Mutating a nanobody against the chaperone NapD

The nanobody covers a surface of NapD, a chaperone from Desulfobulbaceae, made up of one helix, the loop and strand that follow it, and part of a neighboring helix. Small and aliphatic side chains mix here with polar ones, including several glutamates.

Target sequence: MPIGGAVIAIRPADMETATTQLLALAGVEIHGADQRGNIVAVLETQTCDEMERLLTAINECPLVLHAGLTYLNMEDQLADTVNTRTRPTGEDGAGV

Starting nanobody: QVQLVESGGGLAQAGGSLRLSCAASGRTISNYGVAWFRQPPGKEREFVAAGSRSGGSTYYADSVKGRFTISRDNAKNTVYLQMNSLKPEDTAVYYCAALRWDLDTGKLTEEYWGQGTQVTVSS

Predicted structure:
Amino acid sequence: MPIGGAVIAIRPADMETATTQLLALAGVEIHGADQRGNIVAVLETQTCDEMERLLTAINECPLVLHAGLTYLNMEDQLADTVNTRTRPTGEDGAGV
Amino acid sequence: QVQLVESGGGLAQAGGSLRLSCAASGRTISNYGVAWFRQPPGKEREFVAAGSRSGGSTYYADSVKGRFTISRDNAKNTVYLQMNSLKPEDTAVYYCAALRWDLDTGKLTEEYWGQGTQVTVSS
Repeated sequence: MPIGGAVIAIRPADMETATTQLLALAGVEIHGADQRGNIVAVLETQTCDEMERLLTAINECPLVLHAGLTYLNMEDQLADTVNTRTRPTGEDGAGV
Repeated sequence: QVQLVESGGGLAQAGGSLRLSCAASGRTISNYGVAWFRQPPGKEREFVAAGSRSGGSTYYADSVKGRFTISRDNAKNTVYLQMNSLKPEDTAVYYCAALRWDLDTGKLTEEYWGQGTQVTVSS
């Protein structure tokens, strides 16, 4: 099952509303948030197709300024293109 | 269709504790995000806490962080809010919500609210 780390940018004033909405999505877990409106989340889906749809849905939320994966682990899918370590890197993600 | 009924409110002294319950019926809440909101007297409704659909993570308003804990018991189909170190500012009607966002549309598709339970904290 694909597991990804994401940073989701929200305006600080919208944080509480946005987190309520994000936590209503299947496969989203919030693991940190700062006062500047950055949310650190772990995304877990059944398939890579579902991961793509989840990230798209997050980016289409009106309160979300942008969201991007910092890493993606797809060992169940034998995904060769994804860094299997949990540490974010700048190279494949071009930064967060 | 989900129906939510809050209970456990009442009168507490400052520094005391209360545990609110939100009993769900109709469907299991295991597929819903859950949240607590409150409306203090003469003020707009404000966020208190939220929990993910899986129960794996939570988020709290700064004003309650470290004092309140949201949790759920899927076997009892119930959401809880443990309120410790109560302050007079916590006086409000507390509302439970169950929320589901449709992945395919990217929009909130199910939103259920309880009728609320009064919490009054005296100094």

Residues are numbered sequentially along each chain, without an antibody numbering scheme. All structures and effects on binding described here come from calculation, and none has been measured. Each design is made from the best one so far, called the template, and compared with it.

1. Gly33→Ala in CDR1 and Arg100→Lys in CDR3 change two binder residues that lightly touch target Ala24, with Gly33 also brushing Leu23. Predicted binding is greatly reduced, and the starting design remains the template. The model cannot place the variant with confidence. There may be too little room for a methyl group at position 33, but the lysine could also be responsible.

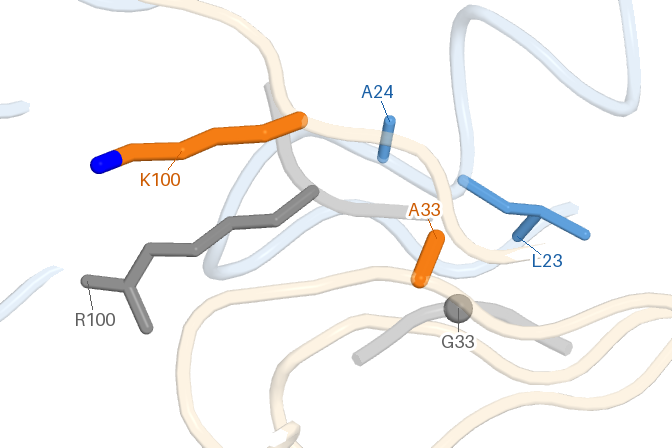
Gly33→Ala and Arg100→Lys beside target Leu23 and Ala24, with old side chains in gray, new ones in orange and target residues in blue. Dashes in these pictures mark polar contacts in a single prediction; some don't hold up in repeat predictions, and the text doesn't count them.

2. Leu103→Asp replaces a CDR3 side chain that rests against target Arg53 and Leu54. By the model, this design is far less likely to bind, and it is dropped. No reliable binding geometry emerges. Although aspartate could in principle pair with the target's arginine, it gives up hydrophobic contact and may be repelled by nearby target Glu50.

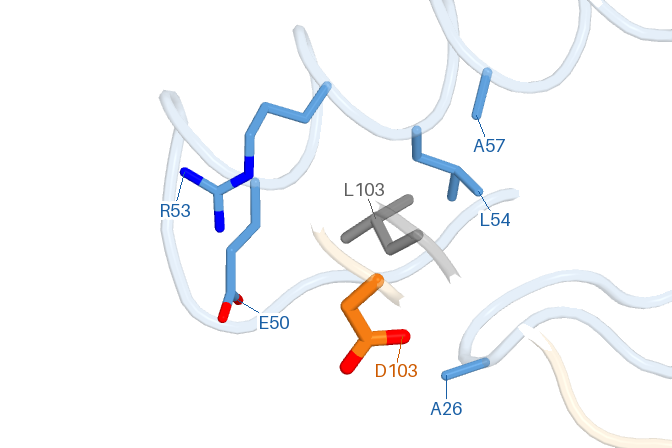
Leu103→Asp laid onto the template's pose, near target Glu50, Arg53 and Leu54.

3. Trp101→Met alters a CDR3 residue that lies against target Gln21, Ala24, Leu25 and Cys61 and shares a backbone hydrogen bond with Ala24. Predicted binding is improved, and this design becomes the template. Methionine keeps all of these contacts except Cys61. The contacts alone do not explain the gain, though a flexible hydrophobic chain may fit here more easily than a rigid indole.

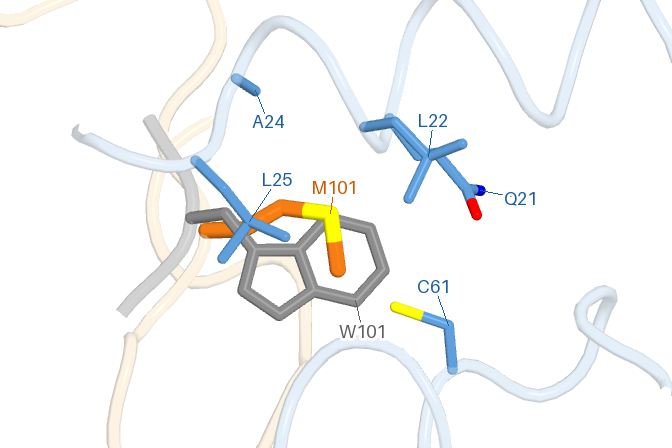
Trp101→Met among target Gln21, Ala24, Leu25 and Cys61.

4. Gly33→Pro and Arg100→Ser revisit the two binder positions that graze the target around Leu23 and Ala24. The pair is predicted to destabilize the complex severely and is not kept. The nanobody's placement becomes uncertain. Proline restricts the backbone and could distort CDR1, while serine removes most of a long side chain, and their effects cannot be separated.

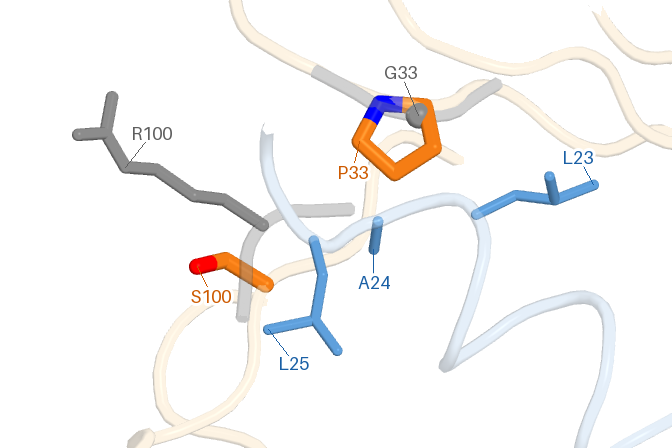
Gly33→Pro and Arg100→Ser laid onto the template's pose, by target Leu23, Ala24 and Leu25.

5. Val34→Met changes a CDR1 residue with no steady target contact, and Leu103→Arg replaces the leucine lying against target Arg53 and Leu54. The model finds this design more likely to bind, so both mutations join Met101 in the template. Met34 also makes no lasting contact, whereas Arg103 rests on target Ala26 and hydrogen bonds to its backbone. That bond is a plausible source of the gain, and a positive charge may suit nearby target Glu44 and Glu50, but an indirect contribution from Met34 is possible.

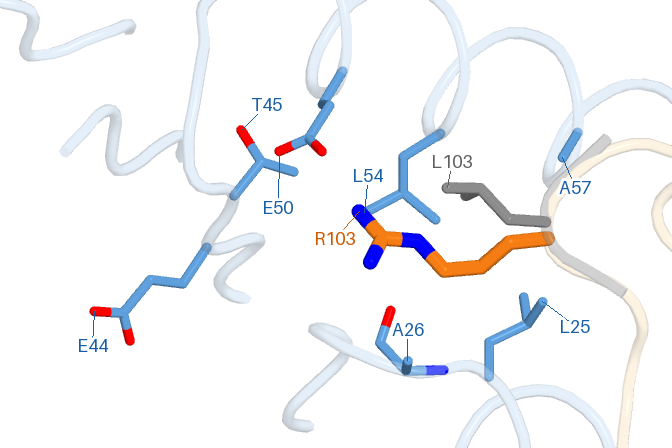
Leu103→Arg with target Ala26, Glu44, Glu50 and Leu54.

6. Met101→Leu comes with Thr105→Val in CDR3. The methionine contacts target Gln21, Ala24 and Leu25, and the threonine skims Ala57 and Glu60. Predicted binding is sharply reduced, and the template stands. Leu101 retains the methionine's contacts, Val105 grazes Glu60, and binder Arg53 gains a hydrogen bond to the target Ala24 backbone. Nothing in these contacts accounts for so large a loss.

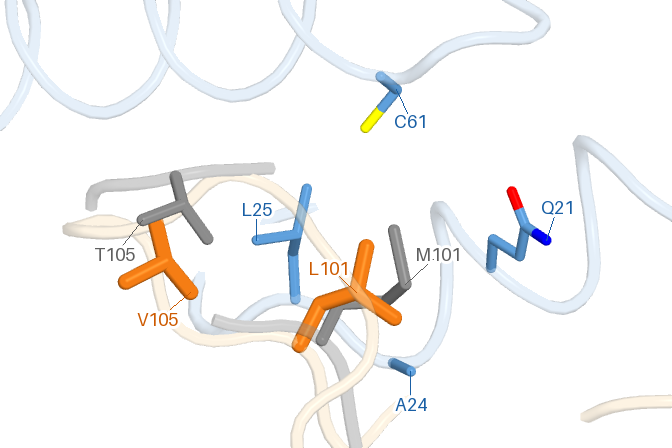
Met101→Leu and Thr105→Val, with target Gln21, Ala24, Leu25 and Cys61.

7. Gly33→Val and Ala50→Trp enlarge two small binder residues, the first just reaching target Leu23 and Ala24, the second sitting against Thr20 from CDR2. The model rates binding far less likely, and neither is retained. It finds no dependable pose. Either larger side chain could plausibly hold the nanobody away from the helix.

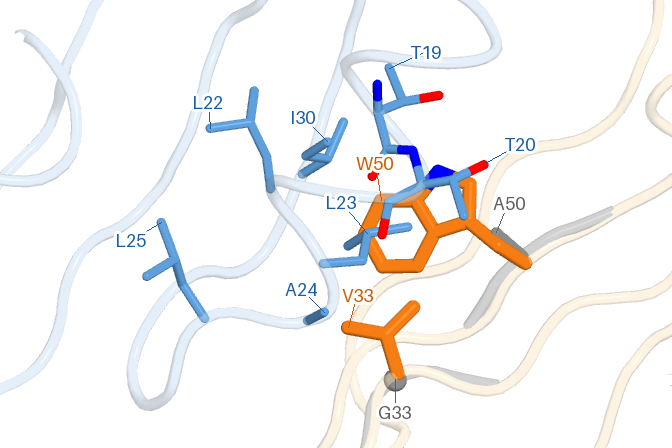
Ala50→Trp and Gly33→Val laid onto the template's pose, against target Thr19, Thr20, Leu23 and Ala24.

8. Arg53→Lys changes a CDR2 residue that lies along target Ala24, Leu25 and Ala26 and forms a backbone hydrogen bond with Leu23. The mutation is predicted to destabilize the complex strongly and is discarded. Lysine only brushes the target, binder Ser52 leaves Leu23, and both Ser52 and Ser54 lose their hydrogen bonds to target Glu29. New contacts from binder Tyr59 and Leu99 do not compensate. Since the charge is preserved, arginine's shape probably helps seat the whole loop.

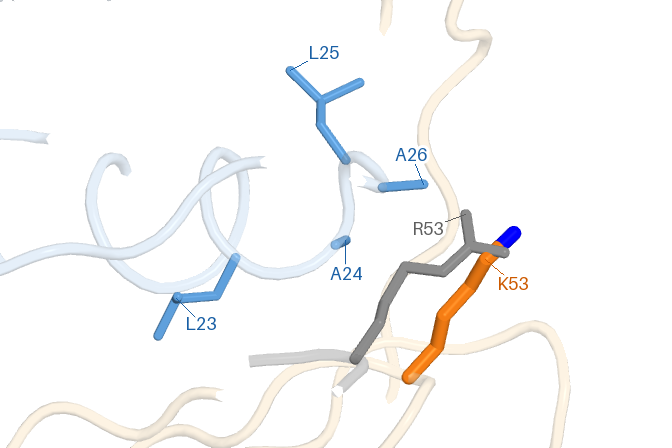
Binder Arg53→Lys beside target Leu23, Ala24, Leu25 and Ala26.

9. Ser57→Asp in CDR2 is paired with Gly106→Leu in CDR3. The serine hydrogen bonds to target Glu29 and the Ile30 backbone, while the glycine lightly touches Ala57, Glu60, Cys61 and Pro62. Predicted binding is much reduced, leaving the template as it is. No confident complex is obtained. An acid facing Glu29 is a likely cause, although the leucine may contribute.

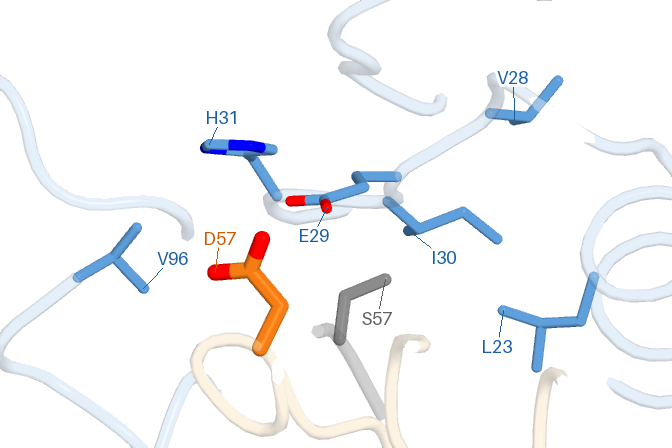
Ser57→Asp near target Val28, Glu29, Ile30 and His31.

10. Ala35→Gly removes a CDR1 methyl group from a residue that just reaches target Thr20. This design is less likely to bind, by the model, and is set aside. Gly35 has no steady target contact, though binder Arg103 gains a salt bridge with target Glu50 and contact with Leu54. The methyl may support local packing, or glycine may loosen the backbone.

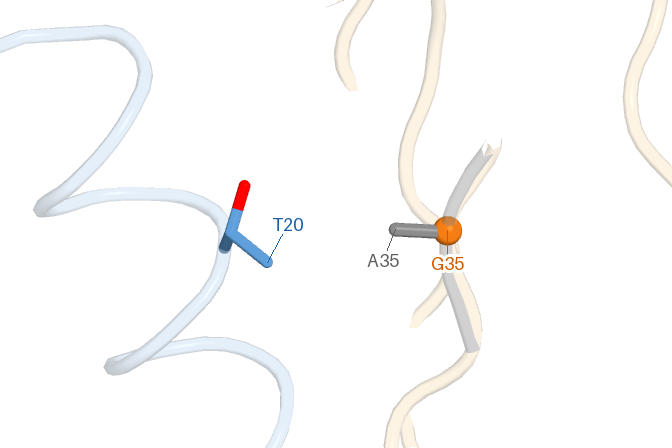
Ala35→Gly next to target Thr20.

11. Ala50→Tyr changes the binder residue against target Thr20, and Leu108→Gln changes a CDR3 residue with no regular target contact. Together they are predicted to destabilize the complex greatly, and both are dropped. The model settles on no clear pose. Both designs with an aromatic residue at position 50 fare alike, which suggests crowding, although each carries a second mutation.

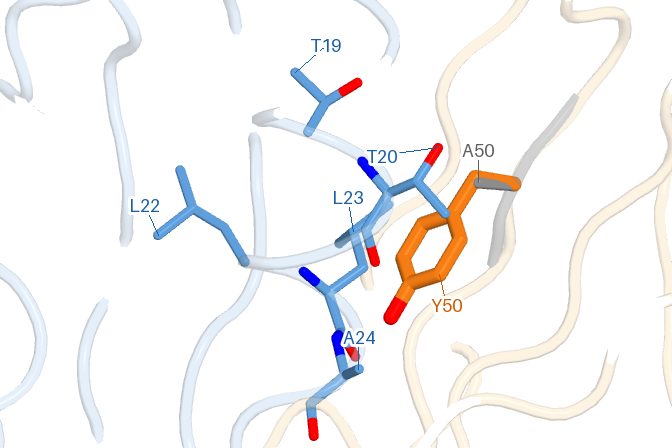
Ala50→Tyr laid onto the template's pose, by target Thr19, Thr20 and Leu23.

12. Met101→Asp and Arg103→Val replace the binder's methionine on target Gln21, Ala24 and Leu25 and its arginine on Ala26. Predicted binding is heavily reduced, so the template holds. The variant cannot be positioned reliably. Aspartate would bring a charge against largely nonpolar residues, and valine's side chain cannot hydrogen bond, so either could be costly.

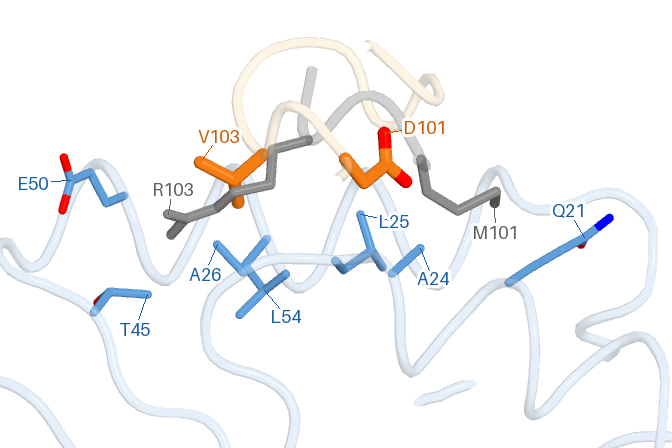
Met101→Asp and Arg103→Val with target Gln21, Ala24, Leu25 and Ala26.

13. Met101→Trp and Arg103→Leu exchange the same two residues, which cover target Gln21 and Ala24 through Ala26, for their starting side chains. By the model, binding is far less likely, and the reversal is not adopted. Trp101 regains target Cys61, Leu103 returns to target Arg53 and Leu54, and binder Tyr59 loses target Met15. Met34 is still present, so it cannot sustain the predicted improvement without the CDR3 mutations.

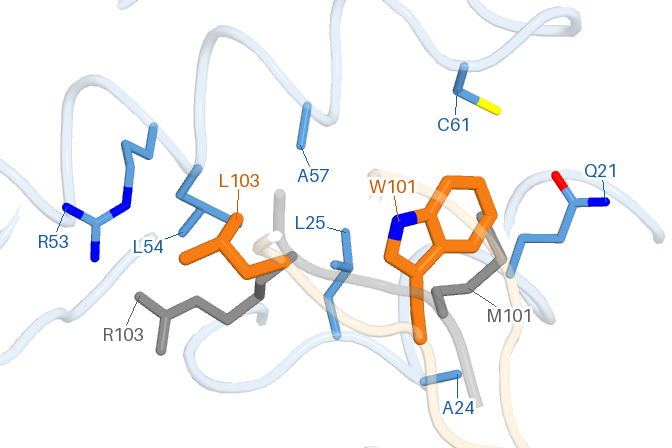
Met101→Trp and Arg103→Leu among target Ala24, Leu25, Arg53, Leu54 and Cys61.

14. Thr28→Ser trims a CDR1 residue that makes no steady contact with the target. Predicted binding is essentially unchanged, and the template keeps its threonine. Serine also stays clear of the target, which probably explains why the methyl group matters little.

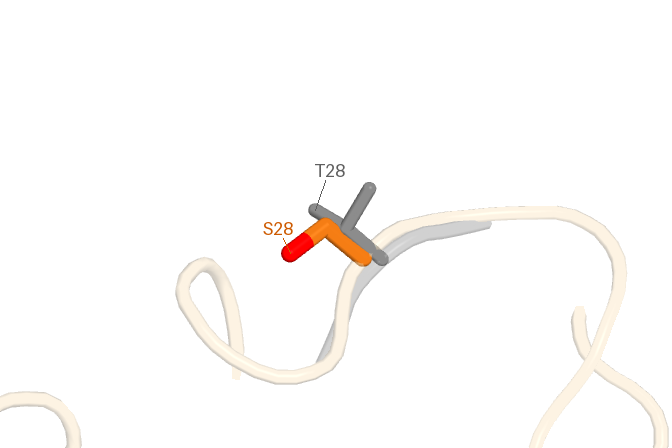
Thr28→Ser, with no target residue close enough to be drawn.

15. Arg53→Lys is combined with Arg100→Ile. Binder Arg53 lines target Leu23 through Ala26, and Arg100 grazes Ala24. The model predicts a strongly destabilized complex, and neither mutation is carried forward. Lys53 makes only faint contact and Ile100 no steady contact, while binder Ser52 and Ser57 each lose a hydrogen bond to target Glu29. The resemblance to design 8 suggests that lysine is enough to unseat CDR2.

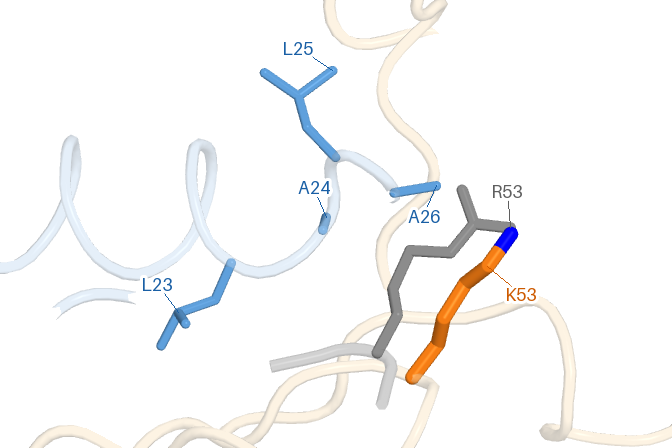
Binder Arg53→Lys with target Leu23, Ala24, Leu25 and Ala26.

16. Gly106→Phe adds an aromatic ring where the binder skims target Ala57 and Glu60 through Pro62. Predicted binding stays about the same, and the template retains glycine. Phe106 lies against target Leu25, Ala57, Ile58 and Cys61, and binder Arg53 and Arg103 also gain contacts. The ring appears to fit, but the contacts do not explain why it brings no benefit.

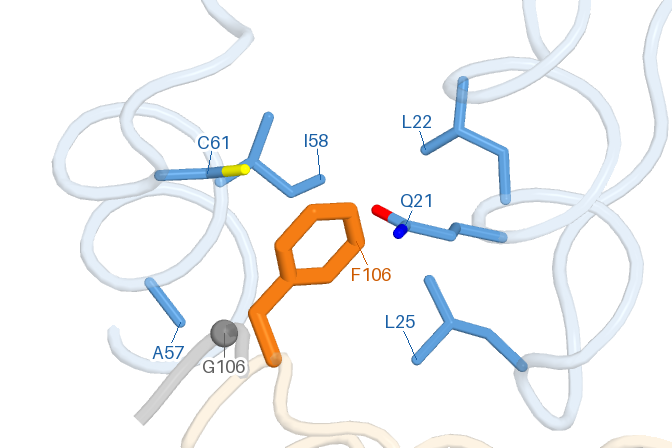
Gly106→Phe among target Leu25, Ala57, Ile58 and Cys61.

The best design overall is design 5, which carries Val34→Met, Trp101→Met and Leu103→Arg. Its predicted binding is greatly improved over the start, and its interface is modelled with confidence.

Final sequence: QVQLVESGGGLAQAGGSLRLSCAASGRTISNYGMAWFRQPPGKEREFVAAGSRSGGSTYYADSVKGRFTISRDNAKNTVYLQMNSLKPEDTAVYYCAALRMDRDTGKLTEEYWGQGTQVTVSS

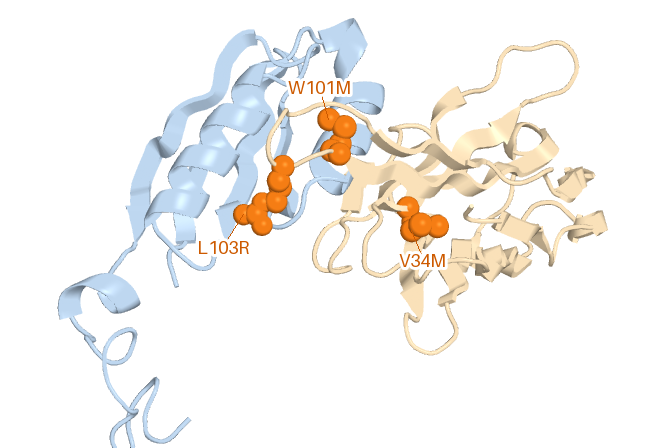
The final complex, with the target in pale blue, the binder in pale orange and the side chains that differ from the start as orange spheres.

The predictions favor a binder that holds target Leu23 through Ala26 with both CDR2 and CDR3. In CDR2, this means arginine at 53, with serines at 52, 54 and 57 donating hydrogen bonds to target Glu29. In CDR3, flexible, hydrophobic methionine is preferred to tryptophan at 101. Arginine at 103 reaches the target Ala26 backbone, though its gain is seen only together with Met34. Binder Phe47, Ala50, Tyr59 and Leu99 supply mostly nonpolar packing along the target helix from Met15 to Thr20.

The clearest things to avoid in the binder are lysine at 53, aspartate at 103 and, less severely, glycine at 35. Paired mutations also argue, with less certainty, for keeping positions 33 and 50 small and keeping acids out of 57 and 101. Extra contact is no guarantee of a predicted gain, and the model favors preserving the close fit to the helix and the hydrogen bonds around target Glu29.